Target, the transcription antiterminator LicT from Dorea (possibly a single domain of it): MHIVSAELGNGSNVDVNKITKLINAVLQIVRIHFKIEFNEKSISYERFLTHLKFFATRVFDNTIYQDSMQEIYKVLIEENEYAYSGVRKIVEYIEKQYSYKLTIDERLYLLIHIKRILDEQSE

Starting binder, a nanobody numbered sequentially along its chain: EVQLVESGGGLVQPGGSLRLSCAASGGDFDMDNVGWFRQAPGKEREFVAAIFLVLGSTAYADSVKGRFTISADNSKNTAYLQMNSLKPEDTAVYYCAKLGDGLRYDWGQGTLVTVSS

Structure prediction before any mutation:
């Protein structure tokens, strides 16, 4: 199992440990739920990890970004139910563990990254 | 640092067509997640169309469905909105937007579309 260090360059050392713990928990949820191993050399993994660093920062700073995709939300989820099942597990974990409610845009961006990774597995 | 520039707006008669472009520059950028919005004078900005290439999905506002088509070309870092069967109520400033890393939207400056006889 890889432990990923979150090095943002502008946070405190205390923030790095909390960010790293959150990121590793999310990566573990994805691995176990979909029964996959990440290709840690792929561009898709790198982009997912970068997103998770920003996501973790928002969870701990409680920074809220504006939702813009509400009207298309149901269509995107219905068309991507398998990938969204993993997003749902992440949402449940983060809400329970950190009392942080993901916005619709946050759920959609996780969906996009997970879908990209899953598509690479079927190649 | 990423800049979006819309182009292709102008004056057109009802029933006419225009093709808008949204070109990205100034960094590592892809057009996987792009939306078009519009704002008529005195009204709120409203959703027009979006494309999500990774999800294989497009979405359109009911008012433009069947008349407008969104597409994207990552080799040119450009998204497009083909607008057919234009009506006076389509008159607005059209904006493209990209959902960037960290959930920050990058917005263009807009291009004016006027549909009038």
């Amino acid at each position: 199992m890889h432990i990923v260090s979150a090095e943002l360059g502008n946070g405190s050392n205390v923030d790095v440990n909390k960010i790293t713990k959150l990121i590793n928990a999310v990566l573990q949820i994805v691995r176990i739920h979909f029964k996959i191993e990440f290709n840690e050399k792929s561009i898709s993994y790198e982009r997912f990890l970068t997103h998770l660093k920003f996501f973790a920062t928002r969870v701990f700073d409680n920074t809220i970004y504006q939702d813009s995709m509400q009207e298309i939300y149901k269509v995107l989820i219905e068309e991507n139910e398998y990938a969204y099942s993993g997003v749902r597990k992440i949402v449940e974990y983060i809400e329970k563990q950190y009392s942080y409610k993901l916005t619709i845009d946050e759920r959609l961006y996780l969906l996009i990254h997970i879908k990209r990774i899953l598509d690479e597995q079927s190649e | 640092e990423v800049q979006l520039v819309e182009s292709g707006g102008g004056l057109v008669q009802p029933g006419g067509s225009l093709r808008l472009s949204c070109a990205a520059s100034g960094g590592d950028f892809d057009m996987d997640n792009v939306g078009w919005f519009r704002q008529a004078p005195g009204k709120e900005r409203e959703f027009v169309a979006a494309i999500f290439l990774v999800l294989g999905s497009t979405a359109y506002a009911d008012s433009v469905k069947g008349r407008f088509t969104i597409s994207a070309d990552n080799s040119k870092n450009t998204a497009y909105l083909q607008m057919n069967s234009l009506k006076p109520e389509d008159t607005a400033v059209y904006y493209c937007a990209k959902l960037g890393d960290g959930l920050r939207y990058d917005w263009g400056q807009g291009t004016l579309v006027t549909v009038s006889s």

The target site is mostly helical, with a loop from Q66 to M69. It mixes hydrophobic and aromatic residues (F54, M69, I72, L76, Y109, I112) with basic ones (R47, R58, K115, R116), histidines (H51, H113) and acids (E79, D105). All structures and binding outcomes here come from computation, not experiment.

Every swap is in the binder, and the residues it touches belong to the target. Each trial is made on, and compared with, the template: the best design so far.

Trial 1. Are L to W at position 55, D to V at 101 and Y to D at 105 expected to increase affinity? In CDR2, L55 rests against L76, N80, L111, I112 and K115. In CDR3, D101 grazes T50, F54 and Y109, while Y105 lies on S68 and hydrogen-bonds to D105.

Result: No, a decrease is expected, and no reliable pose emerges. Tryptophan may crowd its site, or the new aspartate may repel the target's D105.

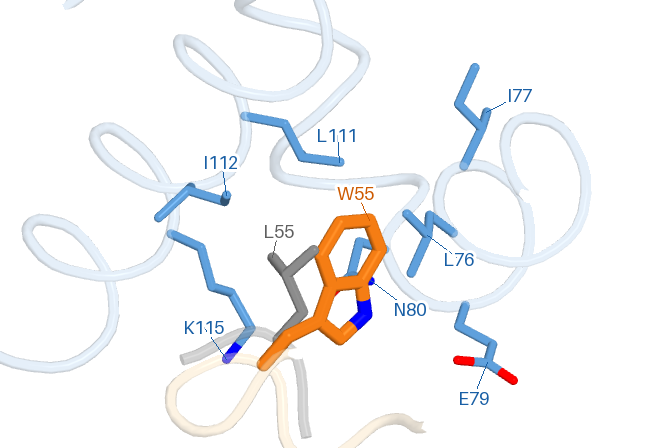
L to W at position 55, overlaid on the template's pose near L76, I112 and K115, with the old side chain gray, the new one orange and target residues blue. In every panel, a dashed line is a polar contact in that particular model; the description keeps to bonds found in a majority of the models.

Trial 2. Does D to E at position 101 make the binder less effective? The aspartate only brushes T50, F54 and Y109.

Result: No, it is predicted to be about equally effective. The longer acid reaches H113 with a hydrogen bond, and the binder's L103 meets H51, but this is apparently too little to matter. The template stays.

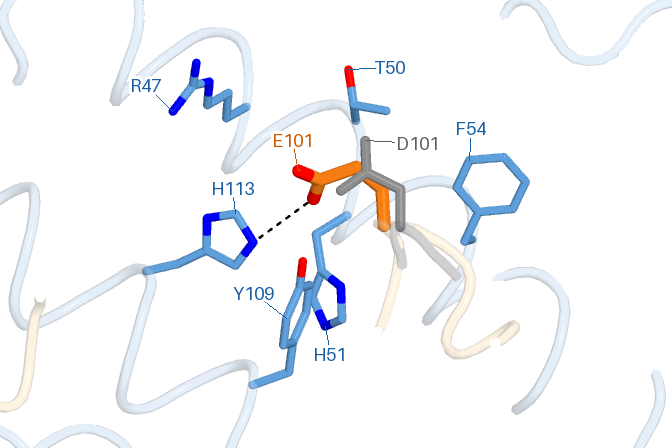
D to E at position 101, with R47, H51, Y109 and H113.

Trial 3. Are N to W at position 33, V to D at 54 and L to Y at 55 bad news for binding? N33 in CDR1 skims Y109 and I112, V54 in CDR2 leans on I112, K115 and R116, and L55 lies between L76 and I112.

Result: Yes, predicted binding suffers, and the pose is uncertain. Bulky rings and a charge beside I112 are all plausible causes.

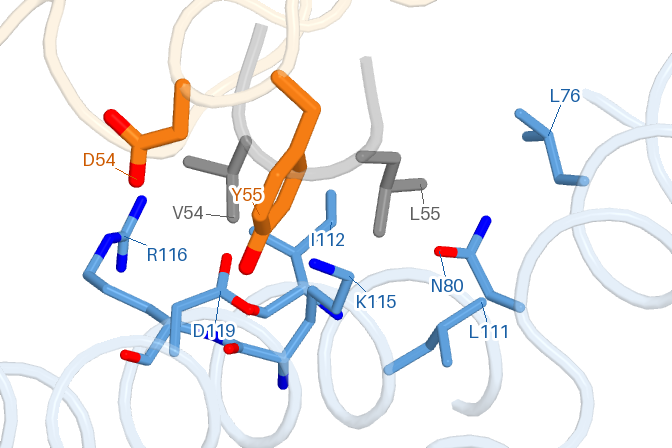
L to Y at position 55 and V to D at 54, overlaid on the template's pose near L76, I112 and R116.

Trial 4. Is the binder improved by L to I at position 55, D to E at 101 and L to I at 103? L55 sits by L76 and I112, and D101 is barely engaged. L103 in CDR3 nestles among R58, Y65, D105, E106 and Y109.

Result: It appears not; predicted binding worsens sharply, with no dependable pose. Since E101 was harmless alone, suspicion falls on the isoleucines, which branch closer to the backbone than leucine.

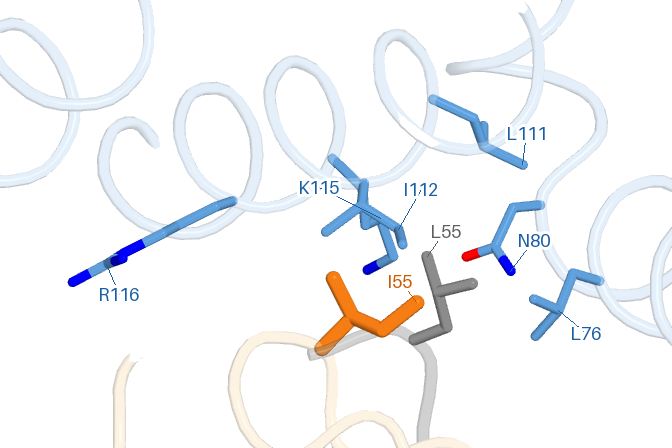
L to I at position 55, with L76, L111 and I112.

Trial 5. Does V to S at position 54 leave binding intact? The valine contacts I112, K115 and R116.

Result: No, it impairs predicted binding, and the binder cannot be placed with confidence. Small, polar serine probably covers I112 and the carbon stems of the basic residues less well.

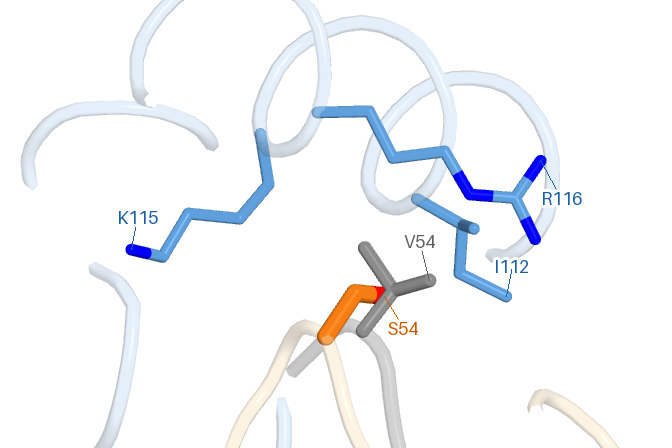
V to S at position 54, with I112, K115 and R116.

Trial 6. Would F to L at position 52, D to Y at 101 and R to T at 104 make the binder bind any differently? F52 in CDR2 covers M69, I72, L76 and I112. D101 has only glancing contacts, as does R104 in CDR3 with F54 and Y65.

Result: Yes, far more weakly in the prediction. F52 had the most packing to lose, but without a trustworthy pose or separate tests, the cause stays open.

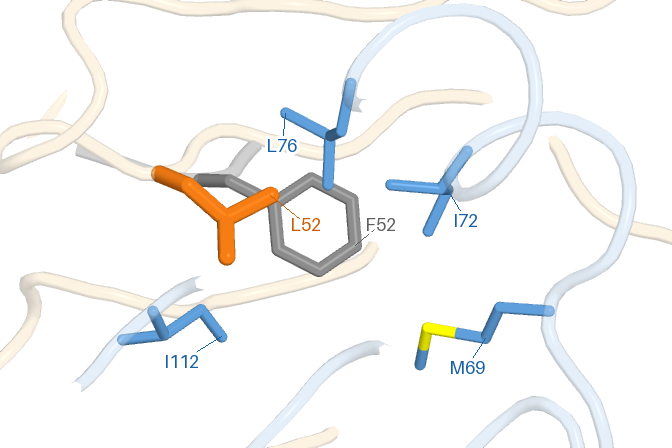
F to L at position 52, with M69, I72, L76 and I112.

Trial 7. Are V to I at position 54, L to F at 99 and D to W at 101 expected to increase affinity? V54 touches I112, K115 and R116. L99 in CDR3 rests on Y109, which D101 brushes.

Result: No, a decrease is expected, and the pose is unresolved. Each swap adds bulk, perhaps more than the surface around Y109 and I112 can accommodate.

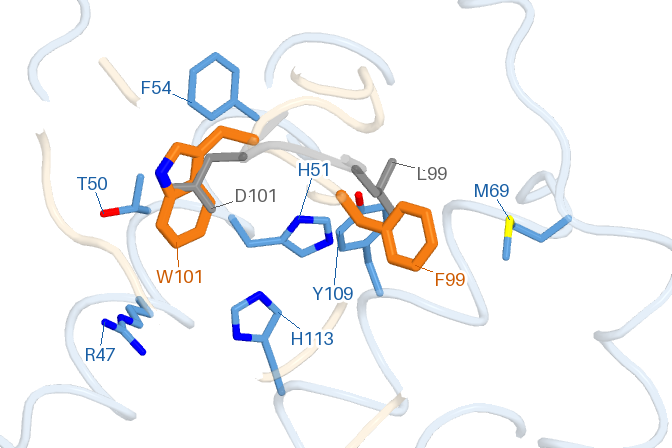
D to W at position 101 and L to F at 99, with H51, M69, Y109 and H113.

Trial 8. Do D to W at position 30, N to F at 33 and G to V at 102 make the binder less effective? D30 in CDR1 forms a salt bridge with R47, N33 skims Y109 and I112, and the backbone of G102 in CDR3 hydrogen-bonds to R58.

Result: Yes, it is predicted to be less effective, without a credible pose. Tryptophan cannot replace the charge pairing with R47, though the other swaps may contribute.

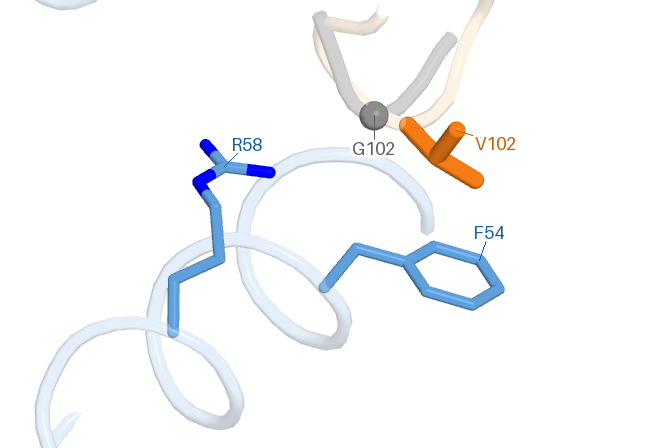
G to V at position 102, with F54 and R58.

Trial 9. Are D to W at position 30, F to H at 52 and S to N at 57 bad news for binding? D30 pairs with R47, F52 covers the patch around I72, and S57 in CDR2 hydrogen-bonds to E79.

Result: Yes, predicted binding suffers badly, and no pose is convincing. Removing a salt bridge while putting a polar ring on a hydrophobic patch could account for it.

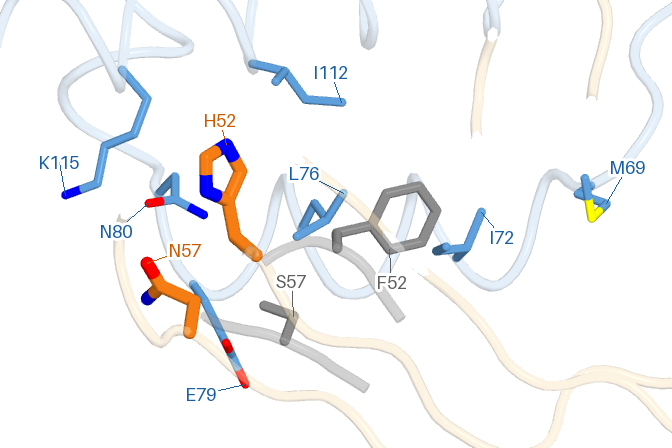
F to H at position 52 and S to N at 57, with I72, L76, E79 and I112.

Trial 10. Is the binder improved by F to V at position 52? The ring spans M69, I72, L76 and I112.

Result: It appears not; predicted binding hardly changes, and the template stays. Valine keeps I72 and I112, which suggests the ring is dispensable. Elsewhere, the backbone of the binder's D101 gains a hydrogen bond to H51, while its framework residue F47 leaves I72.

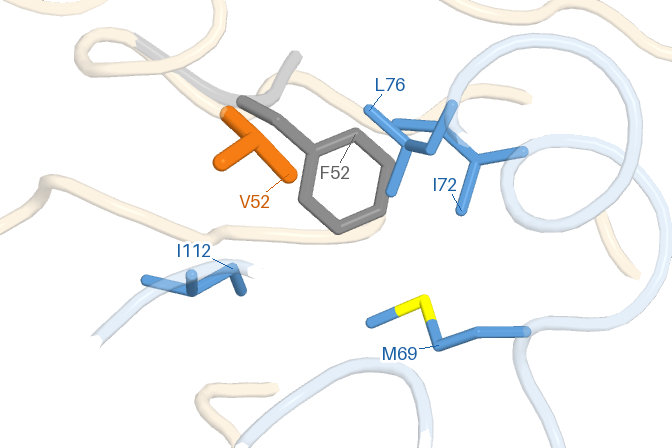
F to V at position 52, with M69, I72, L76 and I112.

Trial 11. Does G to Y at position 102 leave binding intact? Glycine offers only its backbone hydrogen bond to R58.

Result: Yes, predicted binding is essentially untouched. Tyrosine gives up that bond but lies against T50 and F54, while the binder's D101 and L103 engage H51. The gains and the loss seem to cancel, and the swap is not kept.

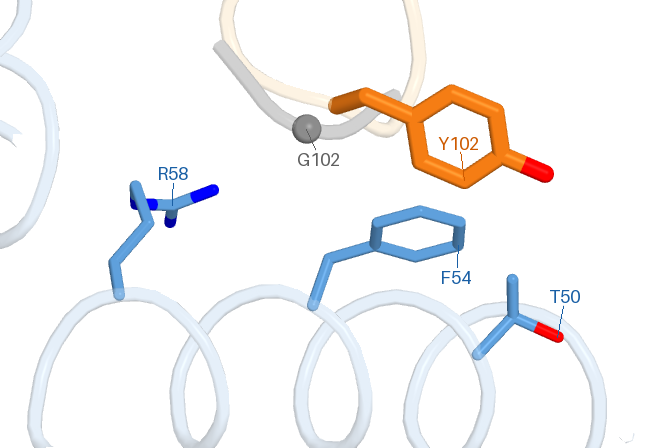
G to Y at position 102, with T50, F54 and R58.

Trial 12. Would L to I at position 55, on its own, make the binder bind any differently? Leucine contacts L76, N80, L111, I112 and K115.

Result: Yes, more weakly in the prediction, with the pose in doubt. The two residues match in size and are both hydrophobic, so shape probably matters here in this template. That may explain part of trial 4.

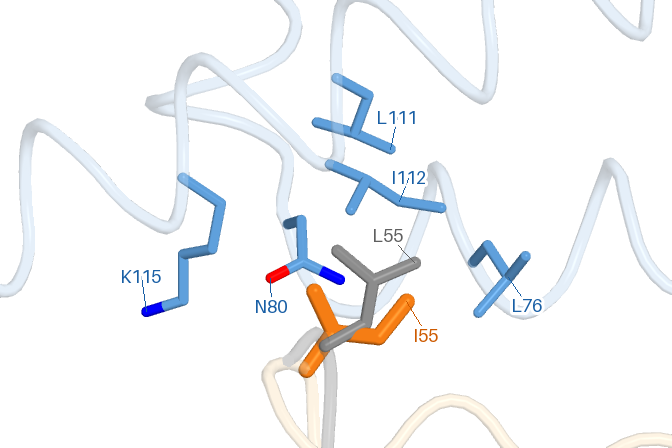
L to I at position 55, with L76, N80, L111, I112 and K115.

Trial 13. Is S to L at position 57 expected to increase affinity? Serine hydrogen-bonds to E79.

Result: No, a decrease is expected, and no clear pose appears. Leucine's side chain cannot donate a hydrogen bond, so it likely leaves E79 facing a nonpolar neighbor.

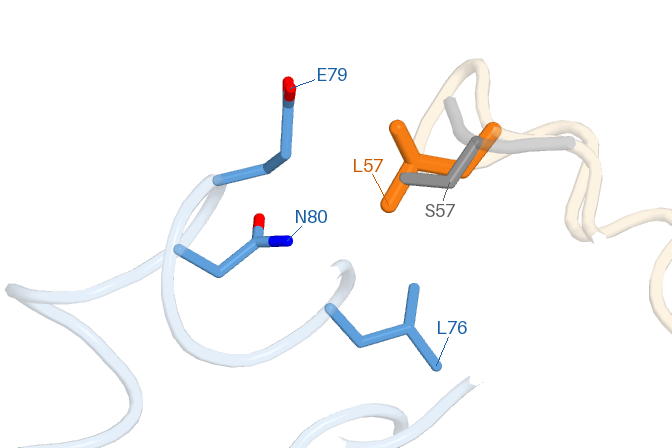
S to L at position 57, with L76, E79 and N80.

Trial 14. Do N to V at position 33, F to V at 52 and D to E at 101 make the binder less effective? N33 and D101 only graze Y109 and its surroundings, while F52 covers M69, I72, L76 and I112.

Result: No, it is predicted to be far more effective, and this becomes the template. The pose shifts. V33 settles on M69 and Y109, and V52 on I72, L76 and I112. E101 forms a salt bridge with R47, hydrogen-bonds to H51 and H113, and lies against Y109.

The binder's M31 now engages R47, Y109 and H113, while its D32 loses a salt bridge to R116, F47 leaves I72 and L55 leaves L76. V52 and E101 were each neutral alone and V33 is untested alone, so the credit goes to the combination. Compact hydrophobic residues may let the binder sit where glutamate can reach its polar partners.

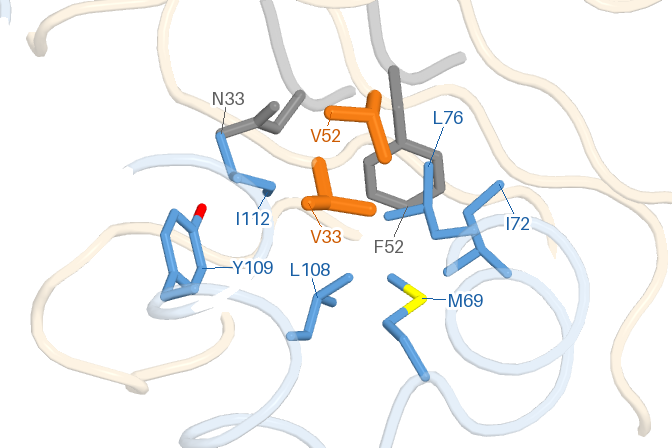
F to V at position 52 and N to V at 33, with M69, I72, Y109 and I112.

Trial 15. Are M to L at position 31, V to W at 52 and L to E at 99 bad news for binding? M31 in CDR1 touches R47, H113 and R116, V52 touches I72, L76 and I112, and L99 touches M69, D105 and Y109. The backbones of M31 and L99 hydrogen-bond to Y109.

Result: Yes, predicted binding suffers greatly, leaving no reliable pose. Tryptophan may not fit valine's space, and glutamate brings a like charge toward D105.

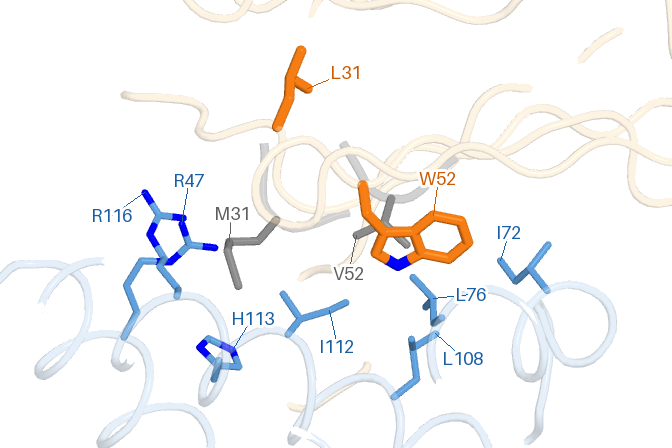
V to W at position 52 and M to L at 31, with R47, I72, I112 and H113.

Trial 16. Is the binder improved by D to R at position 32, S to N at 57 and G to D at 102? D32 in CDR1 now just brushes Y109 and G102 brushes Y65, while S57 still bonds to E79.

Result: It appears not; predicted binding stays about level, and the template holds. N57 keeps the E79 bond and adds L76, and D102 only skims R58 and Y65. R32 lies on Y109 and R47, putting positive charges close together, while the binder's M31 loses H113 and R116. These costs may offset any benefit.

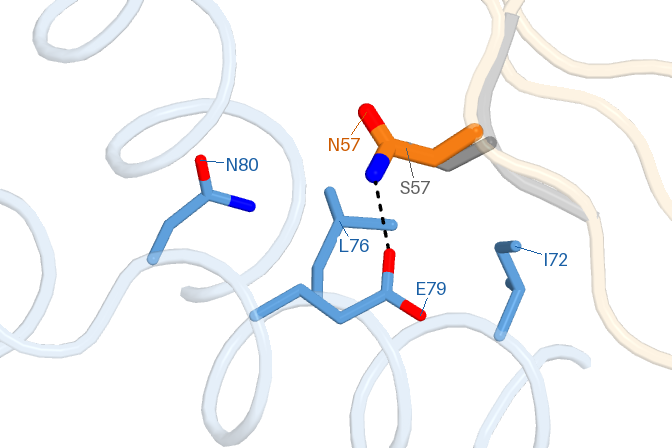
S to N at position 57, with L76 and E79.

Trial 17. Do M to I at position 31, D to S at 32 and L to V at 55 leave binding intact? M31 engages R47, Y109, H113 and R116, D32 grazes Y109, and L55 now rests on I112 and K115.

Result: Yes, predicted binding is much the same, and the swaps are not kept. I31 retains R47 and the backbone bond to Y109, S32 remains marginal, and V55 keeps only K115. New packing by the binder's V33 on L108 and F37 on S68 may compensate. Position 55 may also be less demanding since the pose shifted.

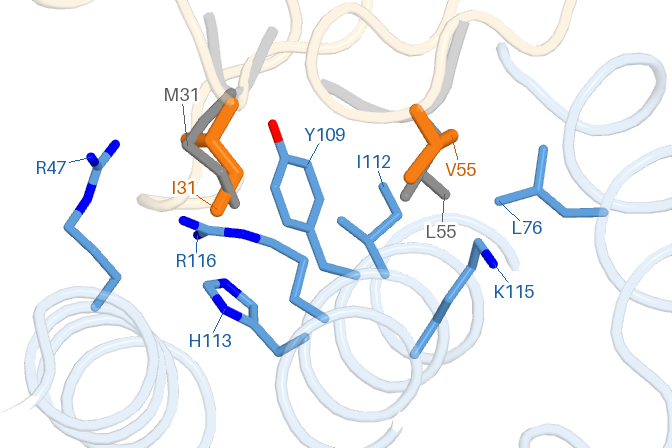
M to I at position 31 and L to V at 55, with R47, Y109, I112 and K115.

Trial 18. Would M to D at position 31, V to W at 33 and V to Q at 54 make the binder bind any differently? M31 lies among R47, H113 and R116, V33 sits on M69 and Y109, and V54 leans on R116.

Result: Yes, far more weakly in the prediction. D31 gains salt bridges to R47 and R116, but W33 loses Y109 and Q54 hardly reaches R116. The binder's E101 loses its links to R47 and H51, and its L99 leaves M69. The new salt bridges apparently cannot make up for the disrupted network.

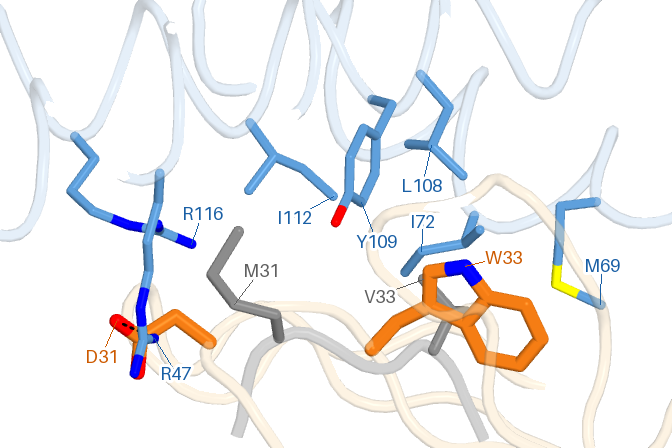
M to D at position 31 and V to W at 33, with R47, M69, Y109 and R116.

Trial 19. Is G to D at position 102, on its own, expected to increase affinity? Glycine only brushes Y65.

Result: Yes, an increase is expected, and this becomes the template. D102 rests against F54, while in the binder's framework F37 meets S68 and W107 hydrogen-bonds to Q66. Aspartate forms no salt bridge, so the gain may come from a subtle reseating, though the contacts do not settle this. The accompanying swaps may have masked it in trial 16.

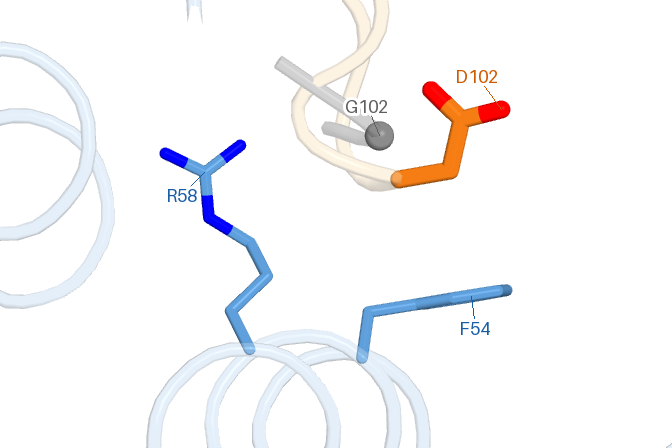
G to D at position 102, with F54 and R58.

The best design overall carries N to V at position 33, F to V at 52, D to E at 101 and G to D at 102. It is predicted to bind far better than the start, with a confidently modelled interface.

Final binder: EVQLVESGGGLVQPGGSLRLSCAASGGDFDMDVVGWFRQAPGKEREFVAAIVLVLGSTAYADSVKGRFTISADNSKNTAYLQMNSLKPEDTAVYYCAKLGEDLRYDWGQGTLVTVSS

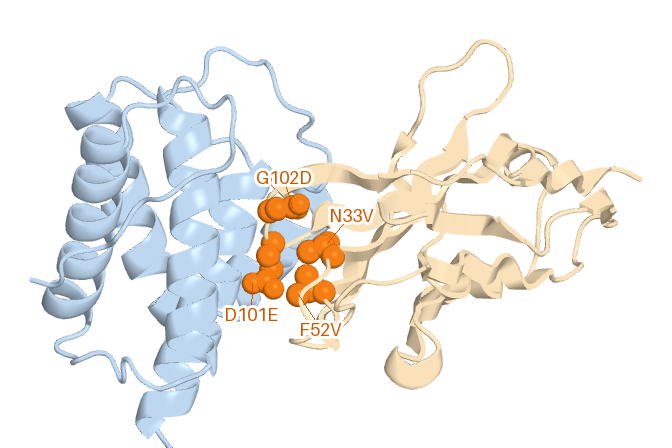
The final complex, with the target pale blue, the binder pale orange and the side chains that differ from the start as orange spheres.

What does this target want from a binder? The predictions favor compact hydrophobic side chains against M69, I72, L76, Y109 and I112, supplied by the binder's V33, V52 and L99, with V54 and L55 toward R116 and K115. They favor acids facing R47, at binder positions 28, 30 and especially 101, where glutamate also reaches H51 and H113. Position 57 suits a hydrogen-bond donor for E79, and position 102 suits aspartate. The binder's M31, L103 and Y105 complete the interface around R47, R58 and the loop at S68.

The predictions disfavor serine at 54 and isoleucine at 55, at least in the starting pose, and leucine at 57. Large rings introduced at 30, 33, 52, 55, 99 or 101 appear only in designs predicted to bind worse, though always alongside other swaps. Overall, they favor a close fit over added bulk, including combinations of modest swaps that do little alone.